A surface that mixes aromatic rings, charged side chains and exposed backbone poses a chemical problem: a binder must cover the rings while giving partners to the polar groups it takes away from water. Here that surface belonged to a redoxin domain-containing protein from Actinomycetota, and the binder was a helical minibinder of 74 residues.

Target sequence: MRPPRPDIAAPELPARLRWIGAQRAPRMAELTAAGPVLVHFLDFAQLNSVRALPYLIAWEARYRDAGLATLGVHSPRFGFTGDRAALAPALERLGIRHPVADDSRYAVWHDYGCEGWPSLFLWGQGGALRWFAFGEGEYGATEAAIVDELRALDPDFEAPPPLEPLRASDAPDALVAPPTEEVFPGGSPTEPWRAGAGVDPLRLEYRAGGAHASIAAAGELRVALDGAAPRALEVAGPGLVDLALHPRHERHSLTLDADPGIEVYSVSFSAGVP

Starting binder sequence: MSLLEENKENIFDLIEDLEEKYKDKLSPENFEKLKEILKKYRELAEKAKSAGEVVPLNYELAIEAFKFTKKNLQ

Predicted structure:
């Protein structure tokens, strides 16, 4: 566990934020007076943000009755994830039940000193910073920090057993191979590949446990893996789409075609165990 | 309002908020340096042609401003 910094107090949230999943705008002063608060920053189409969500959702469910408050902060990584209308439907598809702020103005991002996605901050009762994690991972250590704060709140708290790794690659002793680096099929992070008449399918070769696309728009994708016949995938709206999930971290060839108007901003690759 | 216009408003709003937040918290010299950072991002955002161009400017501004003010808020 990182040493706490008692002189670092939770920045208060801007008074004028749009919140999804809250009847009243949360205030850090009130929440931290009552108990520990976990604040996590995400983009709903960014791979590492989405891969962290099953743990965040599980911790919220496991620990809310013991006094943990959980807040999400959506700070867009892509132009299309900055669309106000896209946020609530994307959060619903991801199964997020706790409050999430629309931080499309990056005021919370700035005040919390974020540099990337995901970013996670655990505030103790009284508002002092107790733990933080930048990037995906450190799930066991983060849960241990949550339990420590709940025991400080209630010495009689009996923690459940630690959550088991939700993926083989998350196990503490997993020998994880580095995946292929994220690709931008439009040529840069700011330009999507656009499906349409006369546009060739995307062709990708990679080594990974899975391949995922950050997609604006809804429609059908057609994915051909390793020379097999294409499989249709339906995209309900802007978000992250699993193009392929593999049992092991291996080399693959993938061809992606899509309905006209679909935009692919990135293809990202998840780590796996060979 | 287009997604481009919405995102330009977002970065311009952040610029104004940062000016107001720090005008009385930095030395005059350091506040002028912050305003130079803000001017850089305003000019880049004014030239942007898509929301995809503005979004990185917005979060990069937020990062740069935080690092500058953290270093100079004595």
């Amino acid at each position: 566990m990182r040493p706490p910094r008692p002189d670092i107090a939770a920045p208060e949230l801007p008074a004028r934020l749009r919140w999804i999943g809250a009847q009243r705008a949360p205030r850090m002063a009130e929440l931290t007076a009552a108990g520990p608060v976990l604040v996590h920053f995400l983009d709903f189409a960014q791979l590492n943000s989405v891969r962290a969500l099953p743990y965040l959702i599980a911790w919220e469910a496991r620990y809310r009755d013991a006094g943990l408050a959980t807040l999400g902060v959506h700070s867009p990584r892509f132009g299309f994830t900055g669309d106000r209308a896209a946020l609530a439907p994307a959060l619903e598809r991801l199964g997020i039940r706790h409050p999430v702020a629309d931080d499309s103005r990056y005021a919370v991002w700035h005040d919390y000193g974020c540099e990337g996605w995901p970013s996670l901050f655990l505030w103790g009762q009284g508002g002092a910073l107790r733990w933080f994690a930048f990037g995906e991972g450190e799930y066991g250590a983060t849960e241990a920090a949550i339990v420590d704060e709940l025991r400080a709140l209630d010495p009689d708290f009996e923690a459940p057993p630690p959550l088991e790794p939700l993926r083989a690659s998350d196990a503490p002793d997993a020998l994880v191979a580095p995946p292929t680096e994220e690709v931008f099929p439009g040529g840069s992070p700011t330009e999507p590949w656009r499906a349409g008449a006369g546009v060739d399918p995307l062709r990708l070769e990679y080594r990974a446990g899975g391949a995922h696309a950050s997609i604006a728009a809804a429609g059908e994708l057609r994915v051909a893996l390793d020379g097999a016949a294409p499989r249709a995938l339906e995209v309900a709206g802007p978000g992250l789409v699993d193009l392929a999930l593999h049992p092991r971290h291996e080399r693959h060839s993938l061809t992606l075609d899509a309905d006209p108007g679909i935009e692919v901003y990135s293809v990202s690759f998840s780590a796996g165990v060979p | 309002m287009s997604l481009l216009e919405e995102n330009k408003e977002n970065i311009f709003d952040l610029i104004e908020d940062l000016e107001e937040k720090y005008k009385d918290k930095l030395s005059p010299e350091n506040f002028e340096k912050l305003k130079e950072i803000l001017k850089k991002y305003r000019e880049l955002a004014e030239k942007a042609k898509s929301a995809g161009e503005v979004v990185p400017l917005n979060y990069e501004l937020a990062i740069e401003a935080f690092k500058f003010t953290k270093k100079n808020l004595q």

All structures and effects on binding were computed predictions, and none was measured. Each mutant was made from the best design so far and compared with it.

The first mutant was A62H+I63Y. In the binder's third helix, Ala62 lay against target His110, and Ile63 against target Trp109 and Glu115. The predicted effect was strongly negative. No reliable binding arrangement emerged, perhaps because the new rings needed too much room.

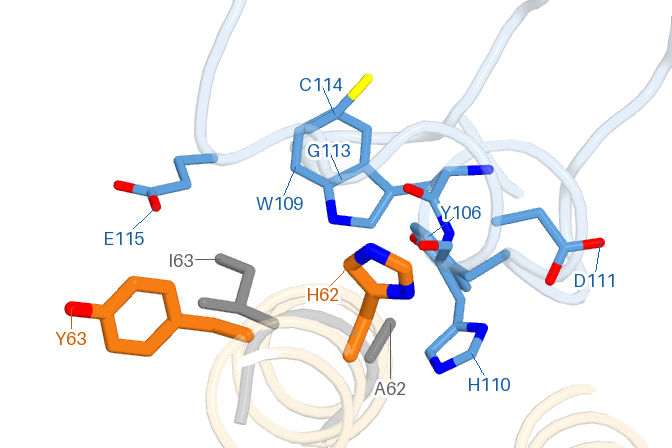
A62H+I63Y overlaid on the earlier pose, with old side chains gray, new ones orange and target residues, including Trp109, His110 and Glu115, blue. Throughout, dashed lines are the polar contacts of just the one model drawn; the discussion ignores those that don't recur across predictions.

A51T+N58Y+I63F changed three residues of the same helix, which had touched target Gly79, Tyr106, and Trp109 with Glu115, respectively. It had a large negative predicted effect. The binder could not be placed with confidence; each side chain had grown, so crowding was plausible, though none could be singled out.

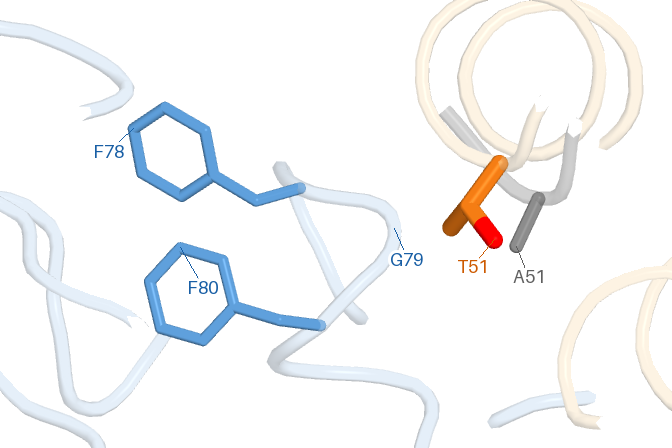
A51T overlaid on the earlier pose, beside target Phe78, Gly79 and Phe80.

In E6K+Y22F+A62Y, binder Glu6 had formed a salt bridge with target Arg84, while binder Tyr22 and Ala62 had both met target His110. The predicted effect was sharply negative. The pose became uncertain; charge repulsion, the missing tyrosine hydroxyl or bulk at position 62 could have been responsible.

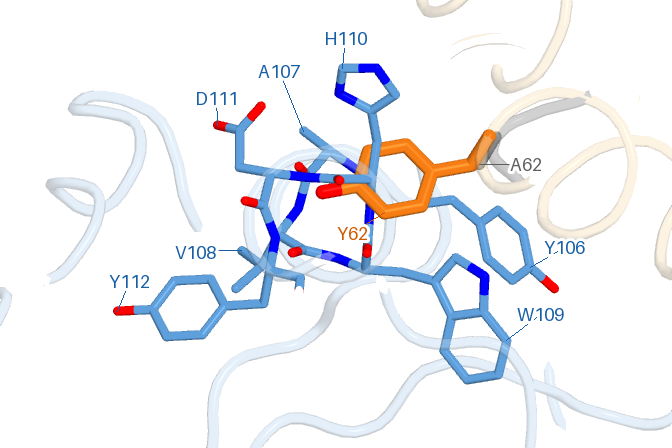
A62Y overlaid on the earlier pose, near target Tyr106, Trp109 and His110.

E6D+V55N+F66H altered that same glutamate, the valine covering the target loop from Pro76 to Gly79, and the phenylalanine against target His110 and Gly113. A strongly negative predicted effect followed. No dependable complex was found, possibly because two hydrophobic contacts had been handed to more polar side chains.

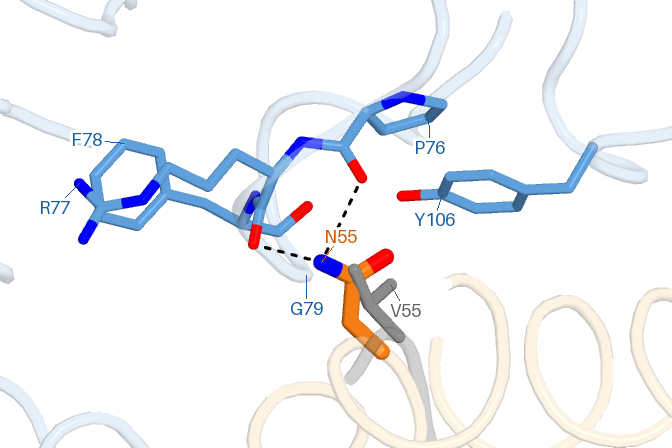
V55N beside target Pro76, Arg77, Phe78 and Gly79.

N7H replaced a first-helix asparagine that only grazed target Gly79. Its predicted effect was negative and large. The binder had no well-defined placement, which so marginal a contact did not explain.

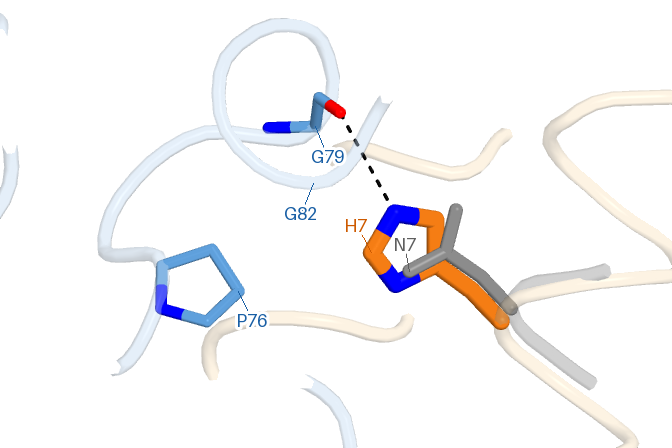
N7H near target Pro76, Gly79 and Gly82.

Y22M+A62N changed two residues that met target His110, from the first and third helices respectively. The predicted effect came out heavily negative. The new contacts could not be established, but losing a ring on one side of the histidine and adding an amide on another may have spoiled the fit.

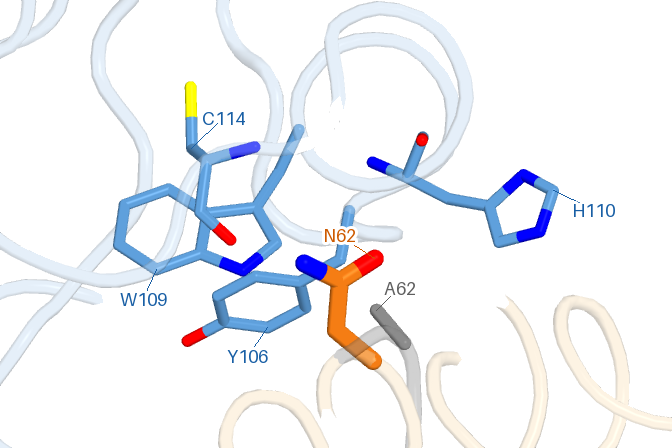
A62N overlaid on the earlier pose, near target Tyr106, Trp109 and His110.

L18S changed a first-helix leucine resting on target His110. Here the predicted effect was strongly negative. No trustworthy pose remained, suggesting that the leucine's nonpolar bulk helped cover the histidine or hold the binder's helices together.

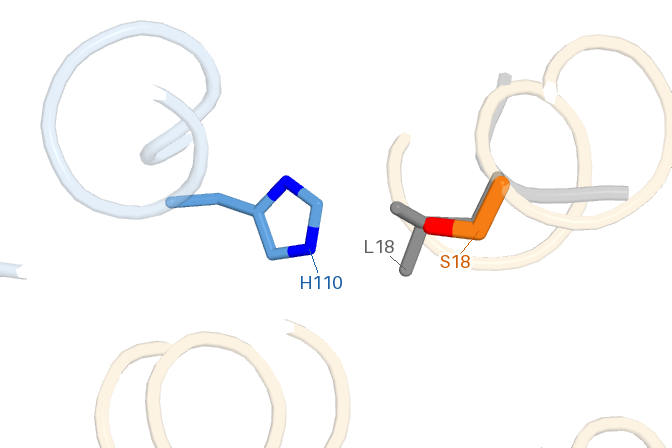
L18S beside target His110.

A62S gave a hydroxyl group to the binder alanine next to target His110. The predicted effect was strongly positive, and this mutant replaced the starting sequence as the best design so far. Ser62 formed a hydrogen bond to target Trp109, and binder Tyr22 gained one to His110. Binder Glu6 no longer sat near the like charge of target Asp83, although binder Asn10 lost its bond to the target Ser104 backbone and binder Phe66 its packing against His110. Serine probably offered a polar group small enough for a space where histidine, tyrosine and asparagine may not have fitted.

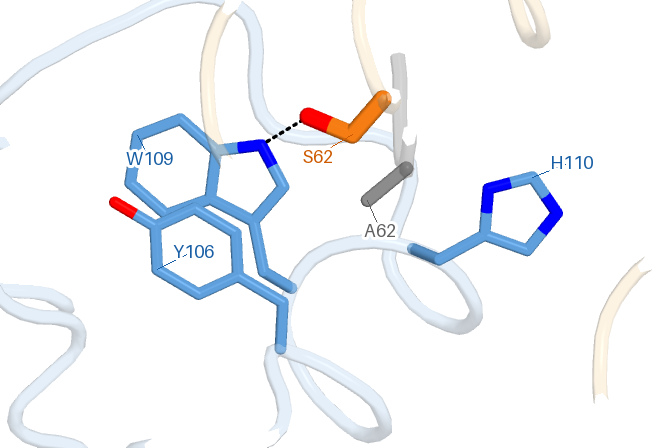
A62S beside target Tyr106, Trp109 and His110.

D13G+S50E replaced a first-helix aspartate salt-bridged to target Arg105 and a loop serine that brushed target Glu191. The predicted effect was steeply negative. The binder's position was unresolved; glycine may have loosened the helix while removing the ion pair, or the new glutamate may have repelled Glu191.

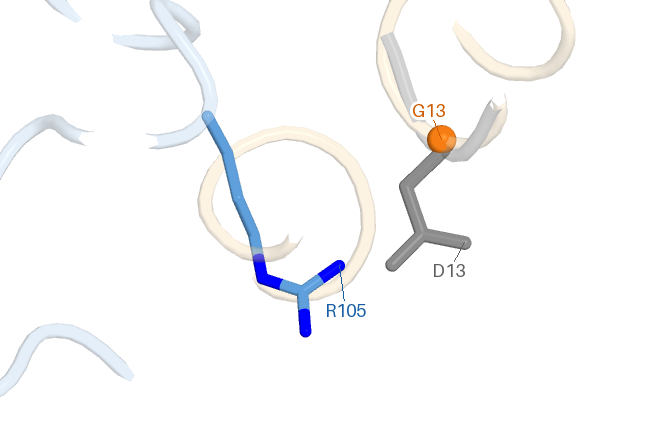
D13G overlaid on the earlier pose, beside target Arg105.

L14M+S62A changed the first-helix leucine lying on target Tyr106 and removed the hydroxyl bonded to target Trp109. Together they had a large negative predicted effect. No convincing complex appeared. Undoing the earlier gain at position 62 was a likely cause, though methionine's share could not be separated.

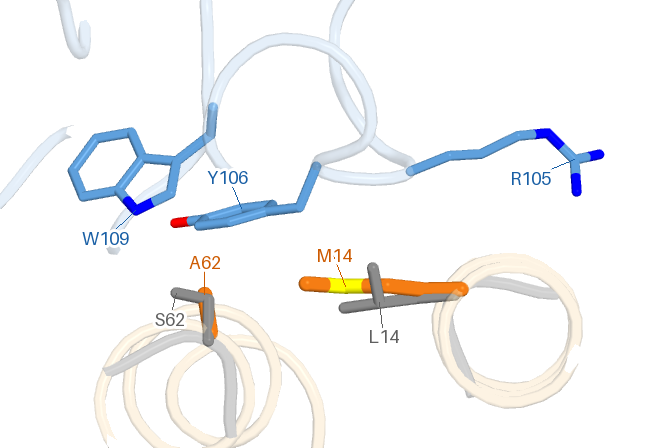
L14M+S62A overlaid on the earlier pose, with target Arg105, Tyr106 and Trp109.

In N10E+S50R+V55F, binder Asn10 had rested against target Ser104 and Arg105, Ser50 had skimmed target Glu191, and Val55 had covered target Pro76, Phe78 and Gly79. The predicted effect was strongly negative. The arrangement was too uncertain to read, but phenylalanine may have been too large for a loop that accommodated valine.

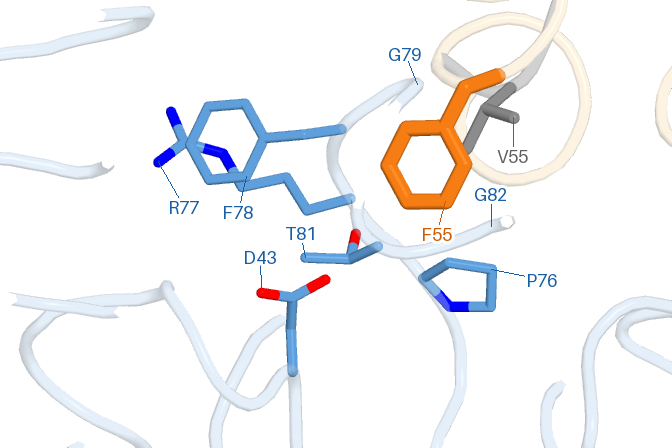
V55F overlaid on the earlier pose, against target Pro76, Arg77, Phe78 and Gly79.

D13E+Y59Q lengthened the acid paired with target Arg105 and replaced the third-helix tyrosine lying against target Trp109 and Trp117. The result was a sharply negative predicted effect. Glu13 kept the salt bridge, and Gln59 touched both tryptophans and target Tyr106. However, binder Ser62 lost its hydrogen bond to Trp109, and binder Glu6 again approached target Asp83. Glutamine may have covered the rings less well than tyrosine, although neither mutation was tested alone.

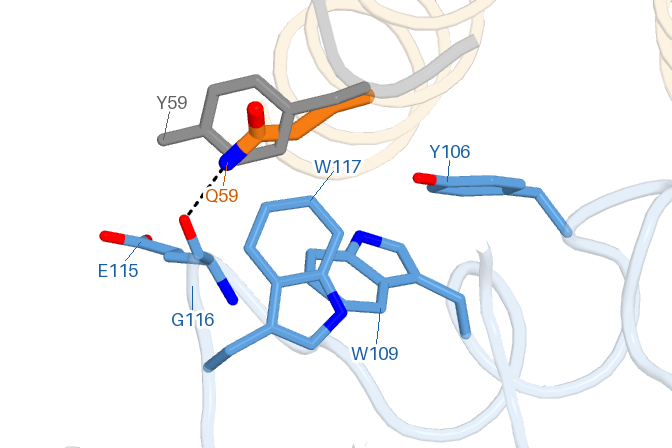
Y59Q among target Tyr106, Trp109, Glu115 and Trp117.

G52D+Y59R changed that tyrosine along with a third-helix glycine in faint contact with target Gly79 and Thr190. The predicted effect was positive, and both mutations were carried forward. Asp52 lay against target Thr190 and Tyr265, hydrogen-bonding to Tyr265 and the Gly79 backbone. Arg59 packed among target Tyr106, Trp109 and Trp117 and bonded to the Glu115 backbone. Elsewhere, binder Glu6 bonded to the target Arg84 backbone and binder Leu14 reached target Ala107, while binder Asp13 lost its salt bridge and Ser62 its bond to Trp109. Arginine's flat, cationic tip suits aromatic rings and may have supplied what glutamine could not, but the aspartate's new bonds could equally explain the gain.

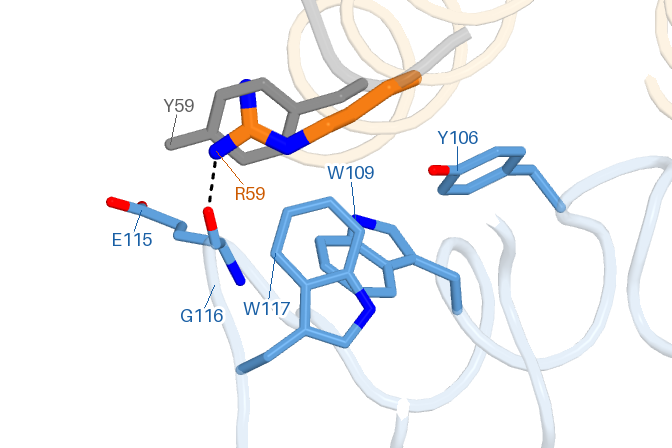
Y59R among target Tyr106, Trp109, Glu115 and Trp117.

In N7A+E60Q+S62A, binder Asn7 had scarcely reached target Gly79 and Gly82, and Glu60 had no lasting target partner. Ser62 by now lay against target Tyr106 and His110, hydrogen-bonded to their backbone. This combination had a positive predicted effect and became the best design so far. Ala62 kept the packing without the bonds, Ala7 and Gln60 made no consistent target contact, and binder Tyr22 and Phe66 lost hydrogen bonds to His110. The contacts did not explain the gain. Alanine's preference for helices may have helped, and serine was apparently dispensable in this new setting.

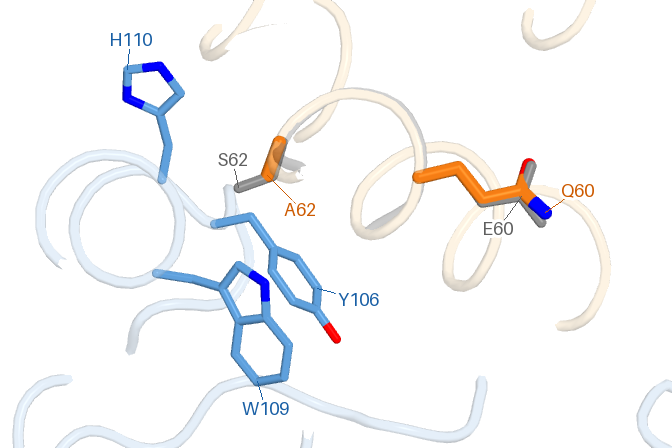
E60Q+S62A, shown with target Tyr106, Trp109 and His110.

D17E lengthened a first-helix aspartate that formed a salt bridge with target Arg105. The predicted effect was essentially neutral, and the mutation was not kept. Glu17 retained the bridge and added packing against the arginine, suggesting that charge mattered more here than length.

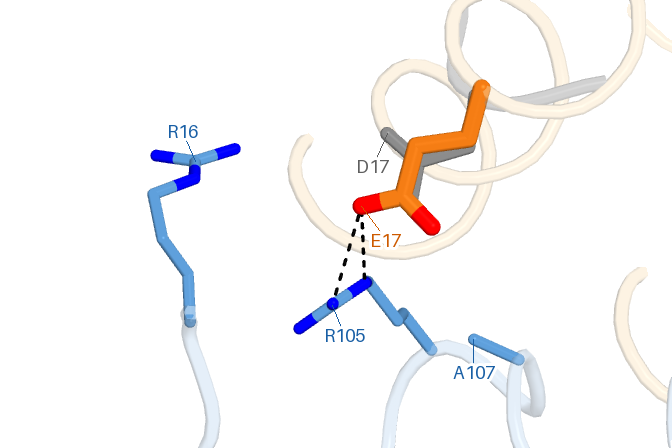
D17E near target Arg16, Arg105 and Ala107.

The best design overall carried N7A+G52D+Y59R+E60Q, with position 62 back at alanine. Its predicted binding was far better than that of the starting design, and its interface was modelled with confidence.

Final binder sequence: MSLLEEAKENIFDLIEDLEEKYKDKLSPENFEKLKEILKKYRELAEKAKSADEVVPLNRQLAIEAFKFTKKNLQ

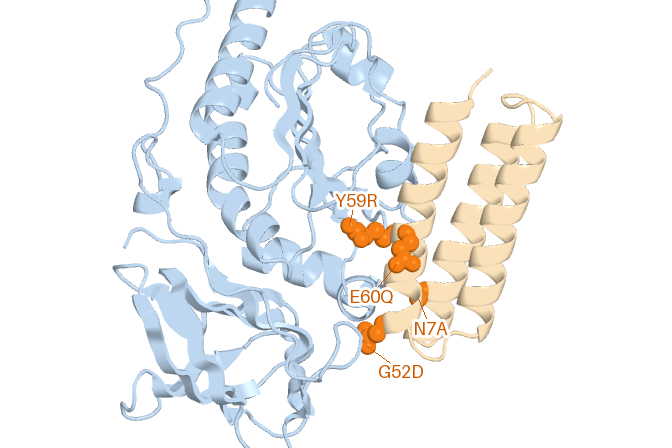
The final complex, with the target pale blue, the binder pale orange and the side chains that differ from the start as orange spheres.

For this target, the predictions favored nonpolar cover ringed by polar partners. On the binder's first helix, Leu14 covered target Tyr106, and Leu18 and Tyr22 met target His110; an acid at position 17 paired with target Arg105, and Lys21 with target Asp111. On the third helix, compact Val55 fitted the loop around target Phe78, Phe66 lay on His110, and Ile63 and Lys67 met target Glu115. Two residues were favored as a pair: an aspartate at binder position 52, bonding to target Gly79 and Tyr265, and an arginine at 59, lying among the target's aromatic rings. Position 62 did best when small, as alanine or serine depending on the rest of the sequence.

The clearest things to avoid, according to the predictions, were serine in place of binder Leu18 and histidine at position 7. Bulky residues at 62, aromatic rings at 63, asparagine or phenylalanine at 55, glutamine at 59 and glycine at 13 were also disfavored, though less certainly, since each was tried only alongside other mutations.